# Shaping a minibinder interface against a periplasmic heavy metal sensor

The target was a periplasmic heavy metal sensor from Rhodocyclales.

Target sequence: MKIRFTTLLVLLALNAAPSLAEAPHEAHMKADTVDYALILPANLPHILRTANGQAGKLGLDEAQKQLVRELMAEAPLQVMSRLQKAEKLEQAIANDVLYQRQGVADIKSRLDELVRLKREATEAQIATVNRIQAAISEAQFRKLLKLAVADAH

Starting binder sequence: MRNLTPEEKEVVELFERVLIYMELEDAGEDPSAVEGTLAPDETLASSERNARRLRQFNAYPAVLKEIIEYLKS

Folding the sequences together gives this model.
Amino acid sequence: MKIRFTTLLVLLALNAAPSLAEAPHEAHMKADTVDYALILPANLPHILRTANGQAGKLGLDEAQKQLVRELMAEAPLQVMSRLQKAEKLEQAIANDVLYQRQGVADIKSRLDELVRLKREATEAQIATVNRIQAAISEAQFRKLLKLAVADAH
Amino acid sequence: MRNLTPEEKEVVELFERVLIYMELEDAGEDPSAVEGTLAPDETLASSERNARRLRQFNAYPAVLKEIIEYLKS
Repeated sequence: MKIRFTTLLVLLALNAAPSLAEAPHEAHMKADTVDYALILPANLPHILRTANGQAGKLGLDEAQKQLVRELMAEAPLQVMSRLQKAEKLEQAIANDVLYQRQGVADIKSRLDELVRLKREATEAQIATVNRIQAAISEAQFRKLLKLAVADAH
Repeated sequence: MRNLTPEEKEVVELFERVLIYMELEDAGEDPSAVEGTLAPDETLASSERNARRLRQFNAYPAVLKEIIEYLKS
């Protein structure tokens, strides 16, 4: 029976502990998470860094190198714009759930928008891969994948 | 000149702020020095996350500078 009372006191202490002096420090500390849209980075890797850094091993001609350079700028622009909006929306949803006691029905339309943003970010990454697949040979692309797995370390 | 949408211009500005964060980090300096340049909805935590995301694209400082220059050209 003593354990049950101790557990209750811990929960009350946590609820009663938002000291202003300590809250800024705790808000400053965060756990790192792997950010991805809908597909894990291990399953849909970012191959542009490998294509750019290993263009010589891949035998890329000047037009292929130029495409890789173009995609190096366009891909992060397209993906990051969606992820930035998604992050802001996630924060707004979380605030409403935690501090306004909103439920699933209350956030449904914003949850749909969040899914749309993450889908579009994933589509932009896939489109980048498809642009590379169209521009290099199948043999070059298979080599790119092997090199990209090695670069993951 | 690239024809960037207003939204895309905002992302390029984000890249510029994250570049400053990355350069401070690489120099071994306190990255909290960027707090005065952050957008109202940004934090040091968001800068660190965006730097990680850009590194997945091989956008370390030298490459990120080239990306920004290309997008603004």

All structures and binding effects described here were predicted by computation rather than measured.

## Helix 4 and the charged face of helix 3

The first mutant was E48D/I67F. Binder Glu48 had no steady target contact, while Ile67, in helix 4, rested on target Met72 and Ala73. The pair was predicted to weaken binding greatly, so the starting design remained the parent. No reliable pose emerged; the aromatic ring may have been too bulky, but its effect was not isolated.

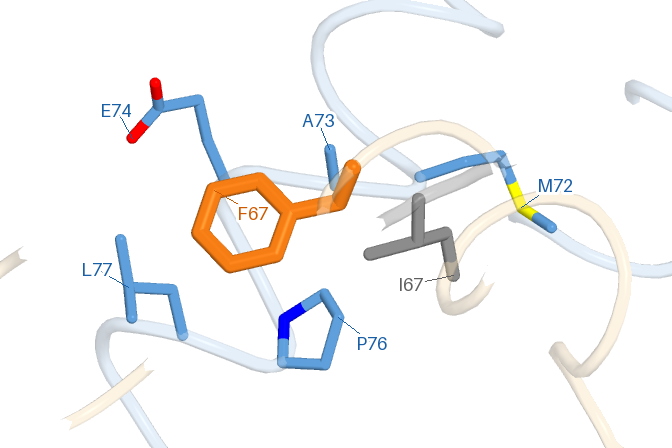
I67F overlaid on the parent's pose near target Met72, Ala73 and Pro76, with the old side chain gray, the new one orange and target residues blue. Only one of the repeated predictions is pictured each time, with dashes for its possible hydrogen bonds; some don't hold up in repeat predictions, and the text doesn't count them.

In R53K/L71T, binder Arg53 had formed salt bridges with target Asp35 and Glu87 and touched Met80 and Leu83, while binder Leu71 had covered target Ala73 and Leu77. Binding was predicted to weaken. The mutant could not be placed confidently, and either shortened side chain might have been responsible.

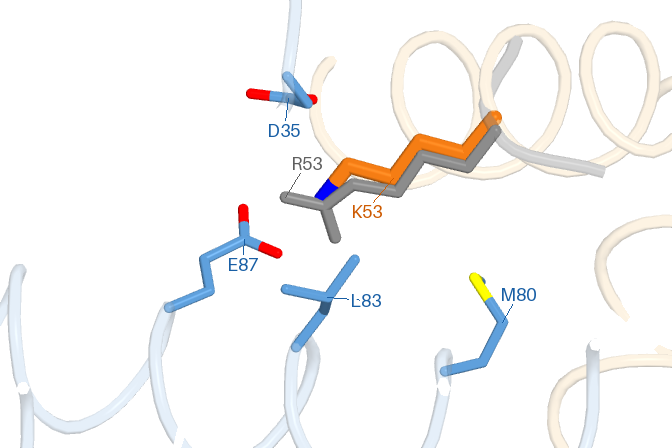
R53K overlaid on the parent's pose beside target Asp35, Met80, Leu83 and Glu87.

E8V/S46Y replaced binder Glu8, which lay against target Leu77 and hydrogen-bonded to Gln78, and binder Ser46, which grazed target Glu87. It was predicted to weaken binding sharply. With no dependable pose, the loss of a hydrogen-bonding side chain was only one possible cause.

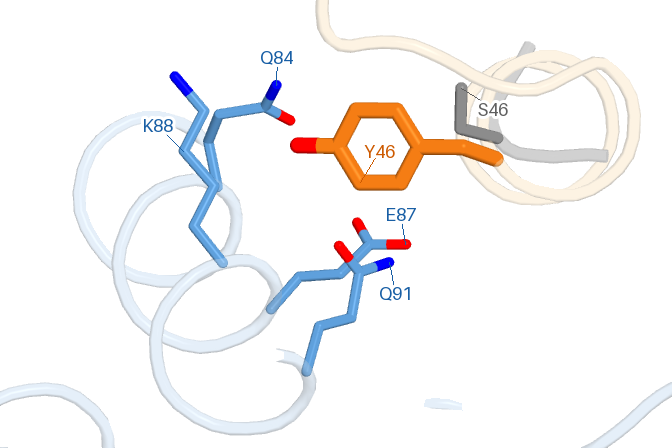
S46Y overlaid on the parent's pose near target Gln84, Glu87 and Lys88.

L44S/A45R changed two helix 3 residues that lacked steady target contacts. Predicted binding was about the same, and the parent was kept. Neither new residue engaged the target consistently, which probably explained the tolerance, although binder Arg52 gained a salt bridge to target Asp35.

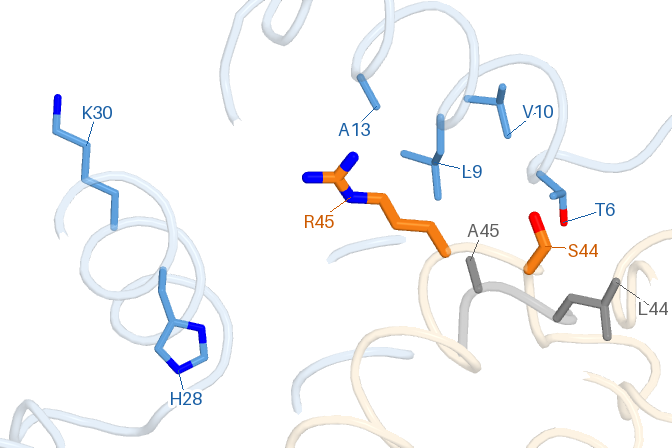
L44S/A45R with target Leu9, Val10, His28 and Lys30.

I67K put lysine where binder Ile67 had met target Met72 and Ala73. This substitution alone was predicted to weaken binding severely. No trustworthy pose remained, suggesting that a long, charged side chain suited this nonpolar patch poorly.

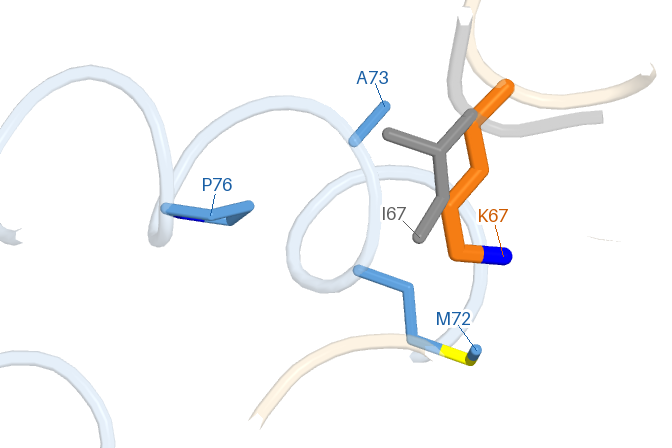
I67K with target Met72, Ala73 and Pro76.

E7Q/I67V trimmed the same isoleucine and neutralized binder Glu7, the salt-bridge partner of target Lys85. Together they were predicted to weaken binding greatly. The pose became uncertain, leaving lost charge pairing and altered packing as possible reasons. Even conservative substitutions could be costly in combination.

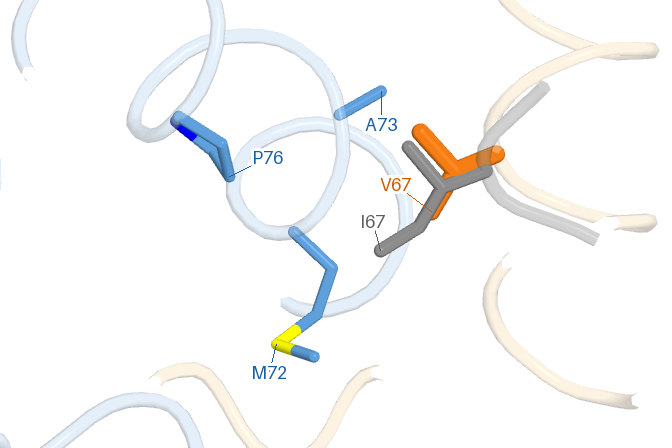
I67V with target Met72, Ala73 and Pro76.

R53K alone altered the binder arginine that bridged target Asp35 and Glu87. It was predicted to leave binding essentially unchanged and was not adopted. Lysine kept the target's Glu87 and Met80 as partners and reached Tyr36, but lost Asp35 and Leu83; binder Gln56 also left target His46. Retaining the positive charge apparently sufficed, which pointed to L71T as the liability in R53K/L71T.

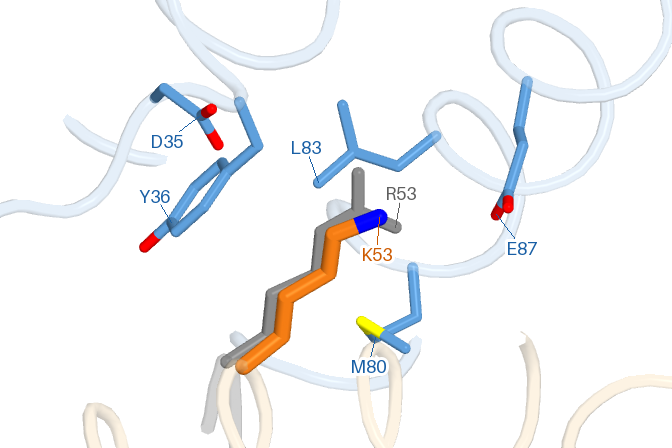
R53K with target Asp35, Tyr36, Met80 and Glu87.

## The surface around target Leu77 and Met80

Before F15V/N50E, binder Phe15 had spanned target Pro76, Leu77 and Met80, and binder Asn50 had leaned on that same methionine. The mutant was predicted to weaken binding drastically. It had no convincing pose. Removing the ring and placing a charge beside methionine could each have spoiled nonpolar packing.

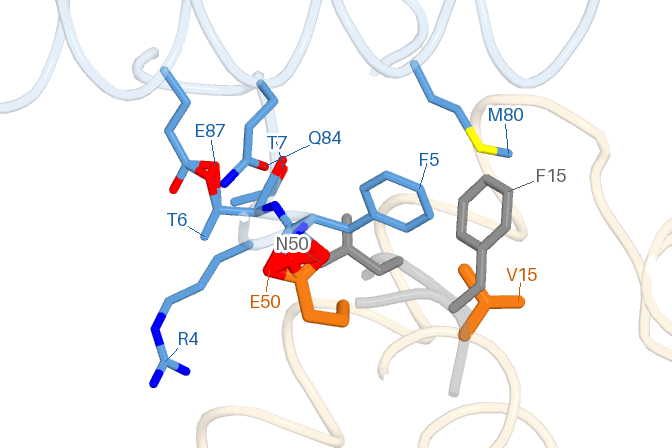
F15V/N50E with target residues including Met80, Gln84 and Glu87.

E8L/Q56Y exchanged binder Glu8, the partner of target Leu77 and Gln78, and binder Gln56, which touched target His46. Binding was predicted to weaken greatly, and no new contacts could be trusted. Leucine could not supply glutamate's hydrogen bond, though the larger tyrosine may also have interfered.

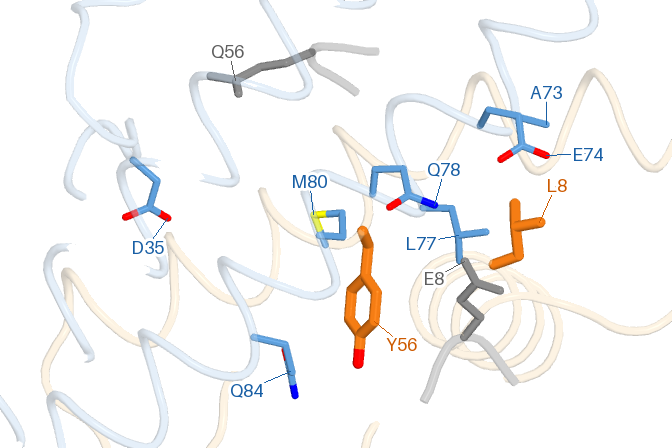
E8L/Q56Y overlaid on the parent's pose with target Asp35, Leu77, Gln78 and Met80.

E8W/A45L combined another replacement of binder Glu8 with one at Ala45, which had no steady partner. A large weakening of binding was predicted. The placement was unresolved, but tryptophan may have fitted poorly where glutamate had met target Gln78.

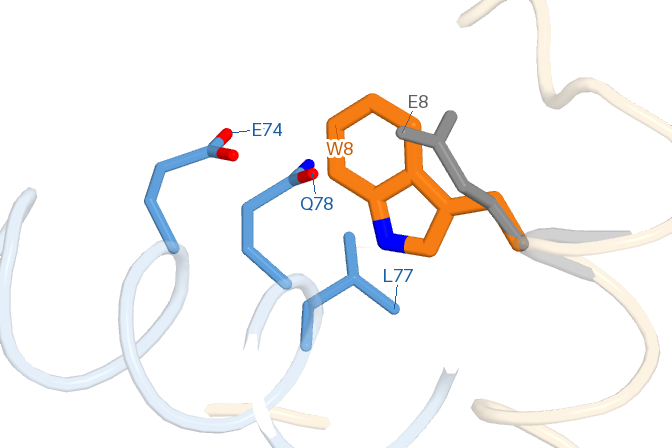
E8W overlaid on the parent's pose beside target Glu74, Leu77 and Gln78.

E48R/L71R placed arginines at binder Glu48, which lacked a stable contact, and Leu71, which sat on target Ala73 and Leu77. The pair was predicted to weaken binding. No clear pose resulted; as with L71T, losing leucine's hydrophobic contact was a plausible cause.

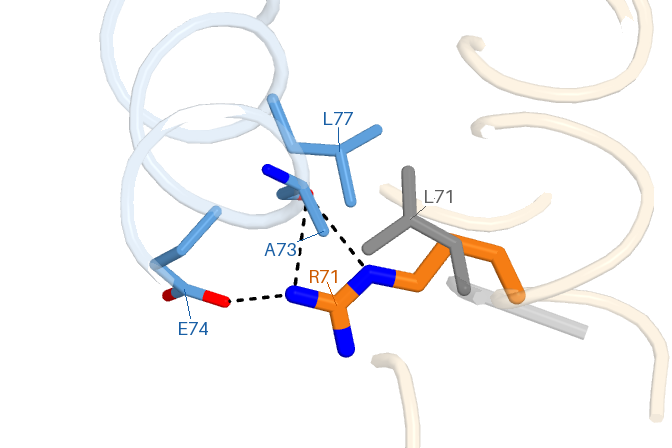
L71R with target Ala73, Glu74 and Leu77.

## The end of helix 3

N58V changed the binder loop residue just after helix 3, where asparagine had pressed against target Arg49 and Met72. It was predicted to strengthen binding and became the parent. Valine only brushed those residues, but binder Arg55 gained a backbone hydrogen bond to target Arg49, and binder Gln56 a hydrogen bond to target His46. Binder Tyr70 lost contact with target Glu70. The benefit probably came from repositioning the helix end.

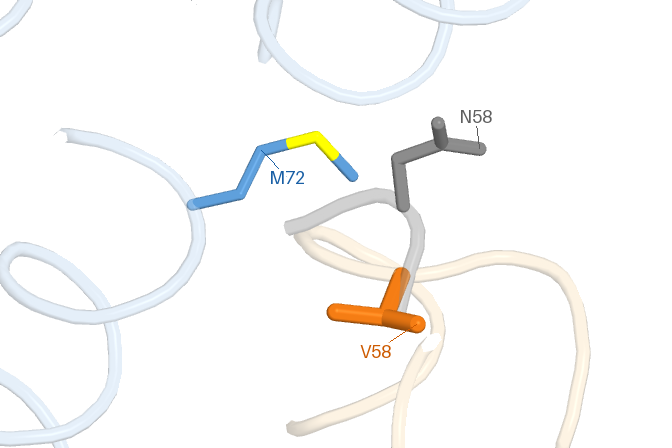
N58V beside target Met72, with the old binder overlaid on the new pose.

F57Y added a hydroxyl to binder Phe57, whose ring lay among target His46, Ala75, Pro76 and Val79. Binding was predicted to strengthen, and the substitution was carried forward. Tyrosine kept these contacts except Val79. Its hydroxyl may have suited the partly polar surroundings, but no new hydrogen bond explained the gain.

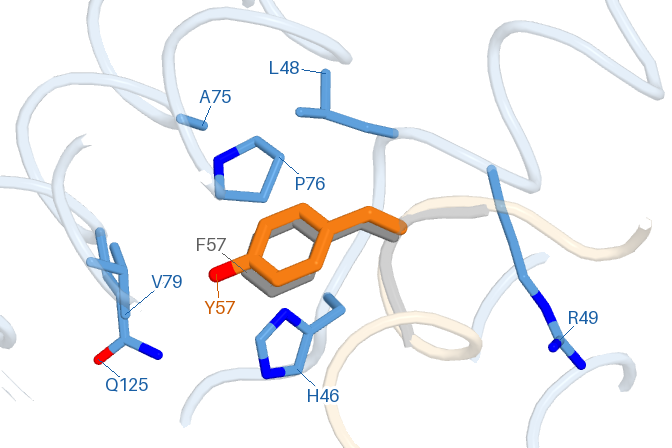
F57Y among target His46, Ala75, Pro76 and Val79, with the old binder overlaid on the new pose.

E8S/R53Y replaced binder Glu8, hydrogen-bonded to target Gln78, and binder Arg53, paired with target Asp35 and Glu87. It was predicted to weaken binding severely. The pose shifted, and serine retained only target Leu77. Tyrosine touched target His46, Val79, Met80 and Leu83 and hydrogen-bonded to Gln125, which apparently could not repay the lost polar interactions.

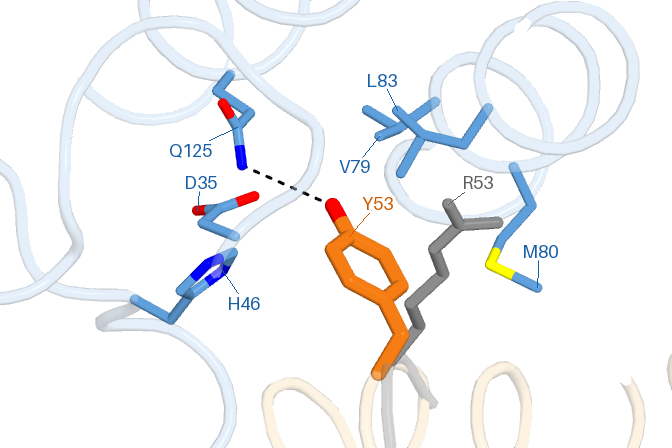
R53Y with target Asp35, His46, Met80 and Gln125, with the old binder overlaid on the new pose.

## The target helix from Met72 to Ser81

V11T/I67S introduced small hydroxyl side chains at binder Val11, which contacted target Leu77 and Ser81, and binder Ile67, which contacted target Met72 and Ala73. This mutant was predicted to strengthen binding and became the parent. Threonine preserved valine's contacts, and serine stayed against target Ala73. Binder Tyr70 and Leu71 gained packing against target Glu74 and Leu77, respectively. Serine may have let helix 4 settle closer, although neither substitution was tested alone.

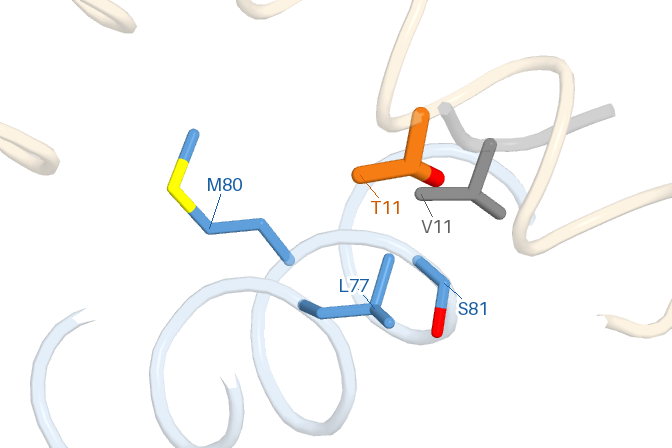
V11T with target Leu77, Met80 and Ser81.

F15L/Y57N removed two binder rings: Phe15, over target Pro76, Leu77 and Met80, and the binder's Tyr57, against target His46, Ala75 and Pro76. Binding was predicted to weaken greatly. Leucine lost target Leu77, while asparagine traded the ring's contacts for a backbone-to-backbone hydrogen bond with target Arg49. Binder Glu8 also lost its bond to target Gln78. Reduced aromatic packing likely outweighed new contacts made by binder Asp41 and Ala59.

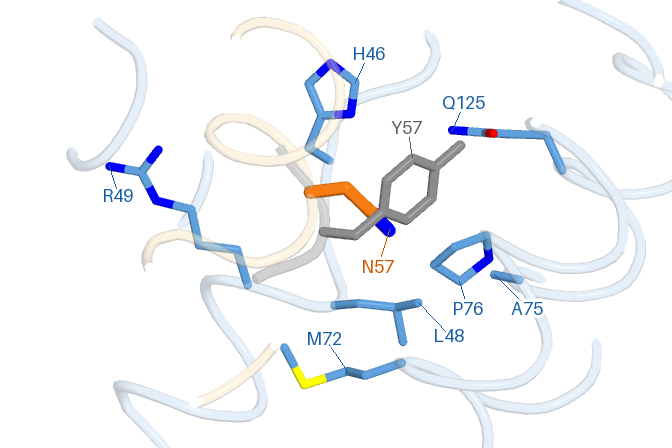
Y57N with target His46, Arg49, Ala75 and Pro76.

## Helix 4 and its preceding loop

In Y60T/V63D, binder Tyr60 had made no lasting contact, and Val63 had only skimmed target Met72. The pair was predicted to strengthen binding, and both were retained. Threonine remained unengaged, aspartate settled against target Met72, and binder Ala59 reached target Arg49. Better seating of the loop and helix was a possible reason, with neither substitution separately creditable.

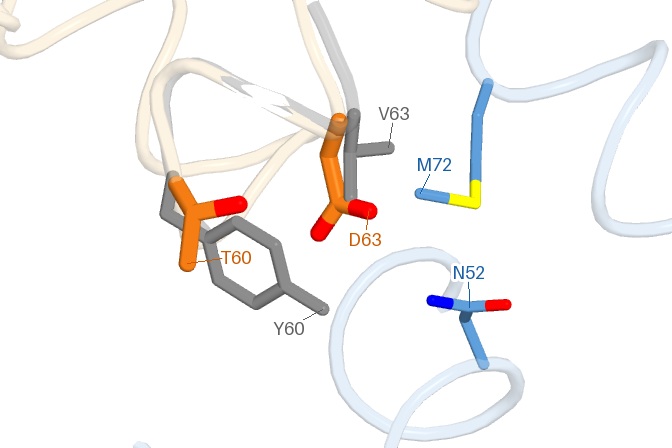
Y60T/V63D with target Asn52 and Met72.

S67W enlarged binder Ser67, which in this parent touched target Ala73 and hydrogen-bonded to the backbone of Met72. It was predicted to weaken binding sharply. Tryptophan contacted target Met72, Ala73 and Pro76, but the hydrogen bond vanished and binder Asp63 lost target Met72. The bulky ring probably disturbed the close fit of helix 4.

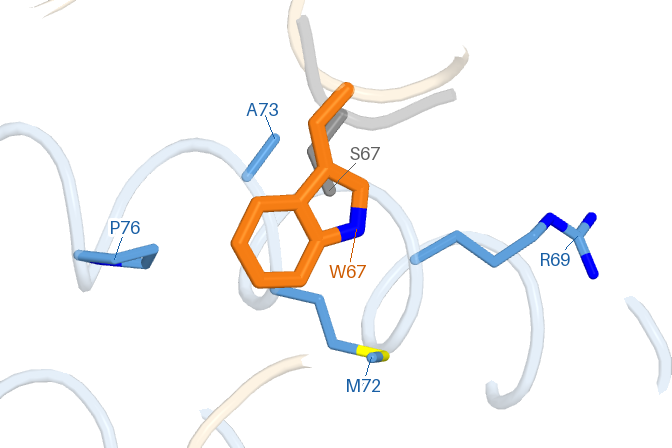
S67W with target Arg69, Met72, Ala73 and Pro76.

Y70N shortened binder Tyr70, which lay across target Glu70, Ala73 and Glu74 and hydrogen-bonded to Glu74. Predicted binding hardly changed, and the parent stayed. Asparagine made only glancing contact with target Arg69 and Ala73, so the contacts did not explain the tolerance.

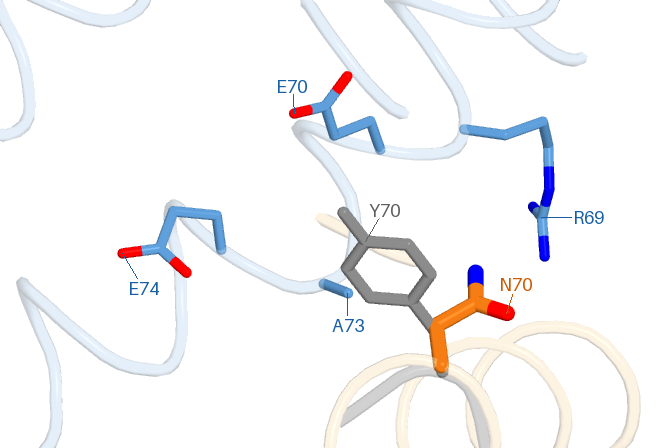
Y70N with target Arg69, Glu70, Ala73 and Glu74.

## The whole interface

The best design carried V11T/F57Y/N58V/Y60T/V63D/I67S. Together, these substitutions were predicted to strengthen binding greatly over the start, with a confidently modelled interface.

Final binder sequence: MRNLTPEEKETVELFERVLIYMELEDAGEDPSAVEGTLAPDETLASSERNARRLRQYVATPADLKESIEYLKS

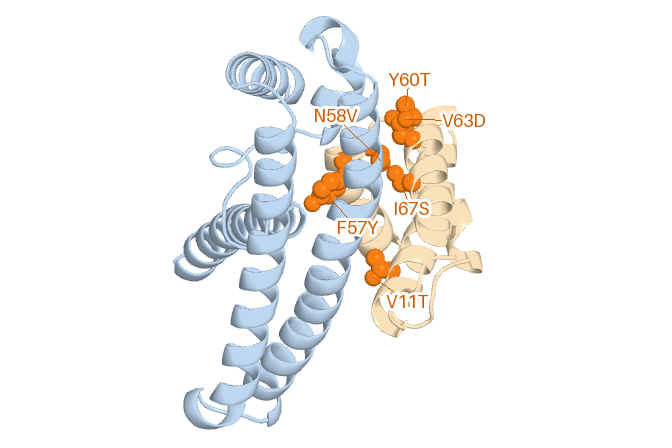
The final complex, with the target pale blue, the binder pale orange and side chains that differ from the start as orange spheres.

The predictions favored a binder that covered the target's nonpolar stretch from Ala73 to Met80 with aromatic residues at binder positions 15 and 57, preferably tyrosine at 57, and leucine at 71. Around these, they favored a positive side chain at 53 facing target Glu87, and glutamates at 7 and 8 facing target Lys85 and Gln78. Evidence for binder positions 7, 8 and 15 came only from paired substitutions.

Valine was preferred at binder position 58, as were the pairs Thr11 with Ser67 and Thr60 with Asp63, while positions 44, 45 and 70 tolerated the changes tried. The predictions argued against bulky or positively charged residues at 67, removing the central aromatic rings, and exchanging the charged partners at 8 and 53 for uncharged side chains.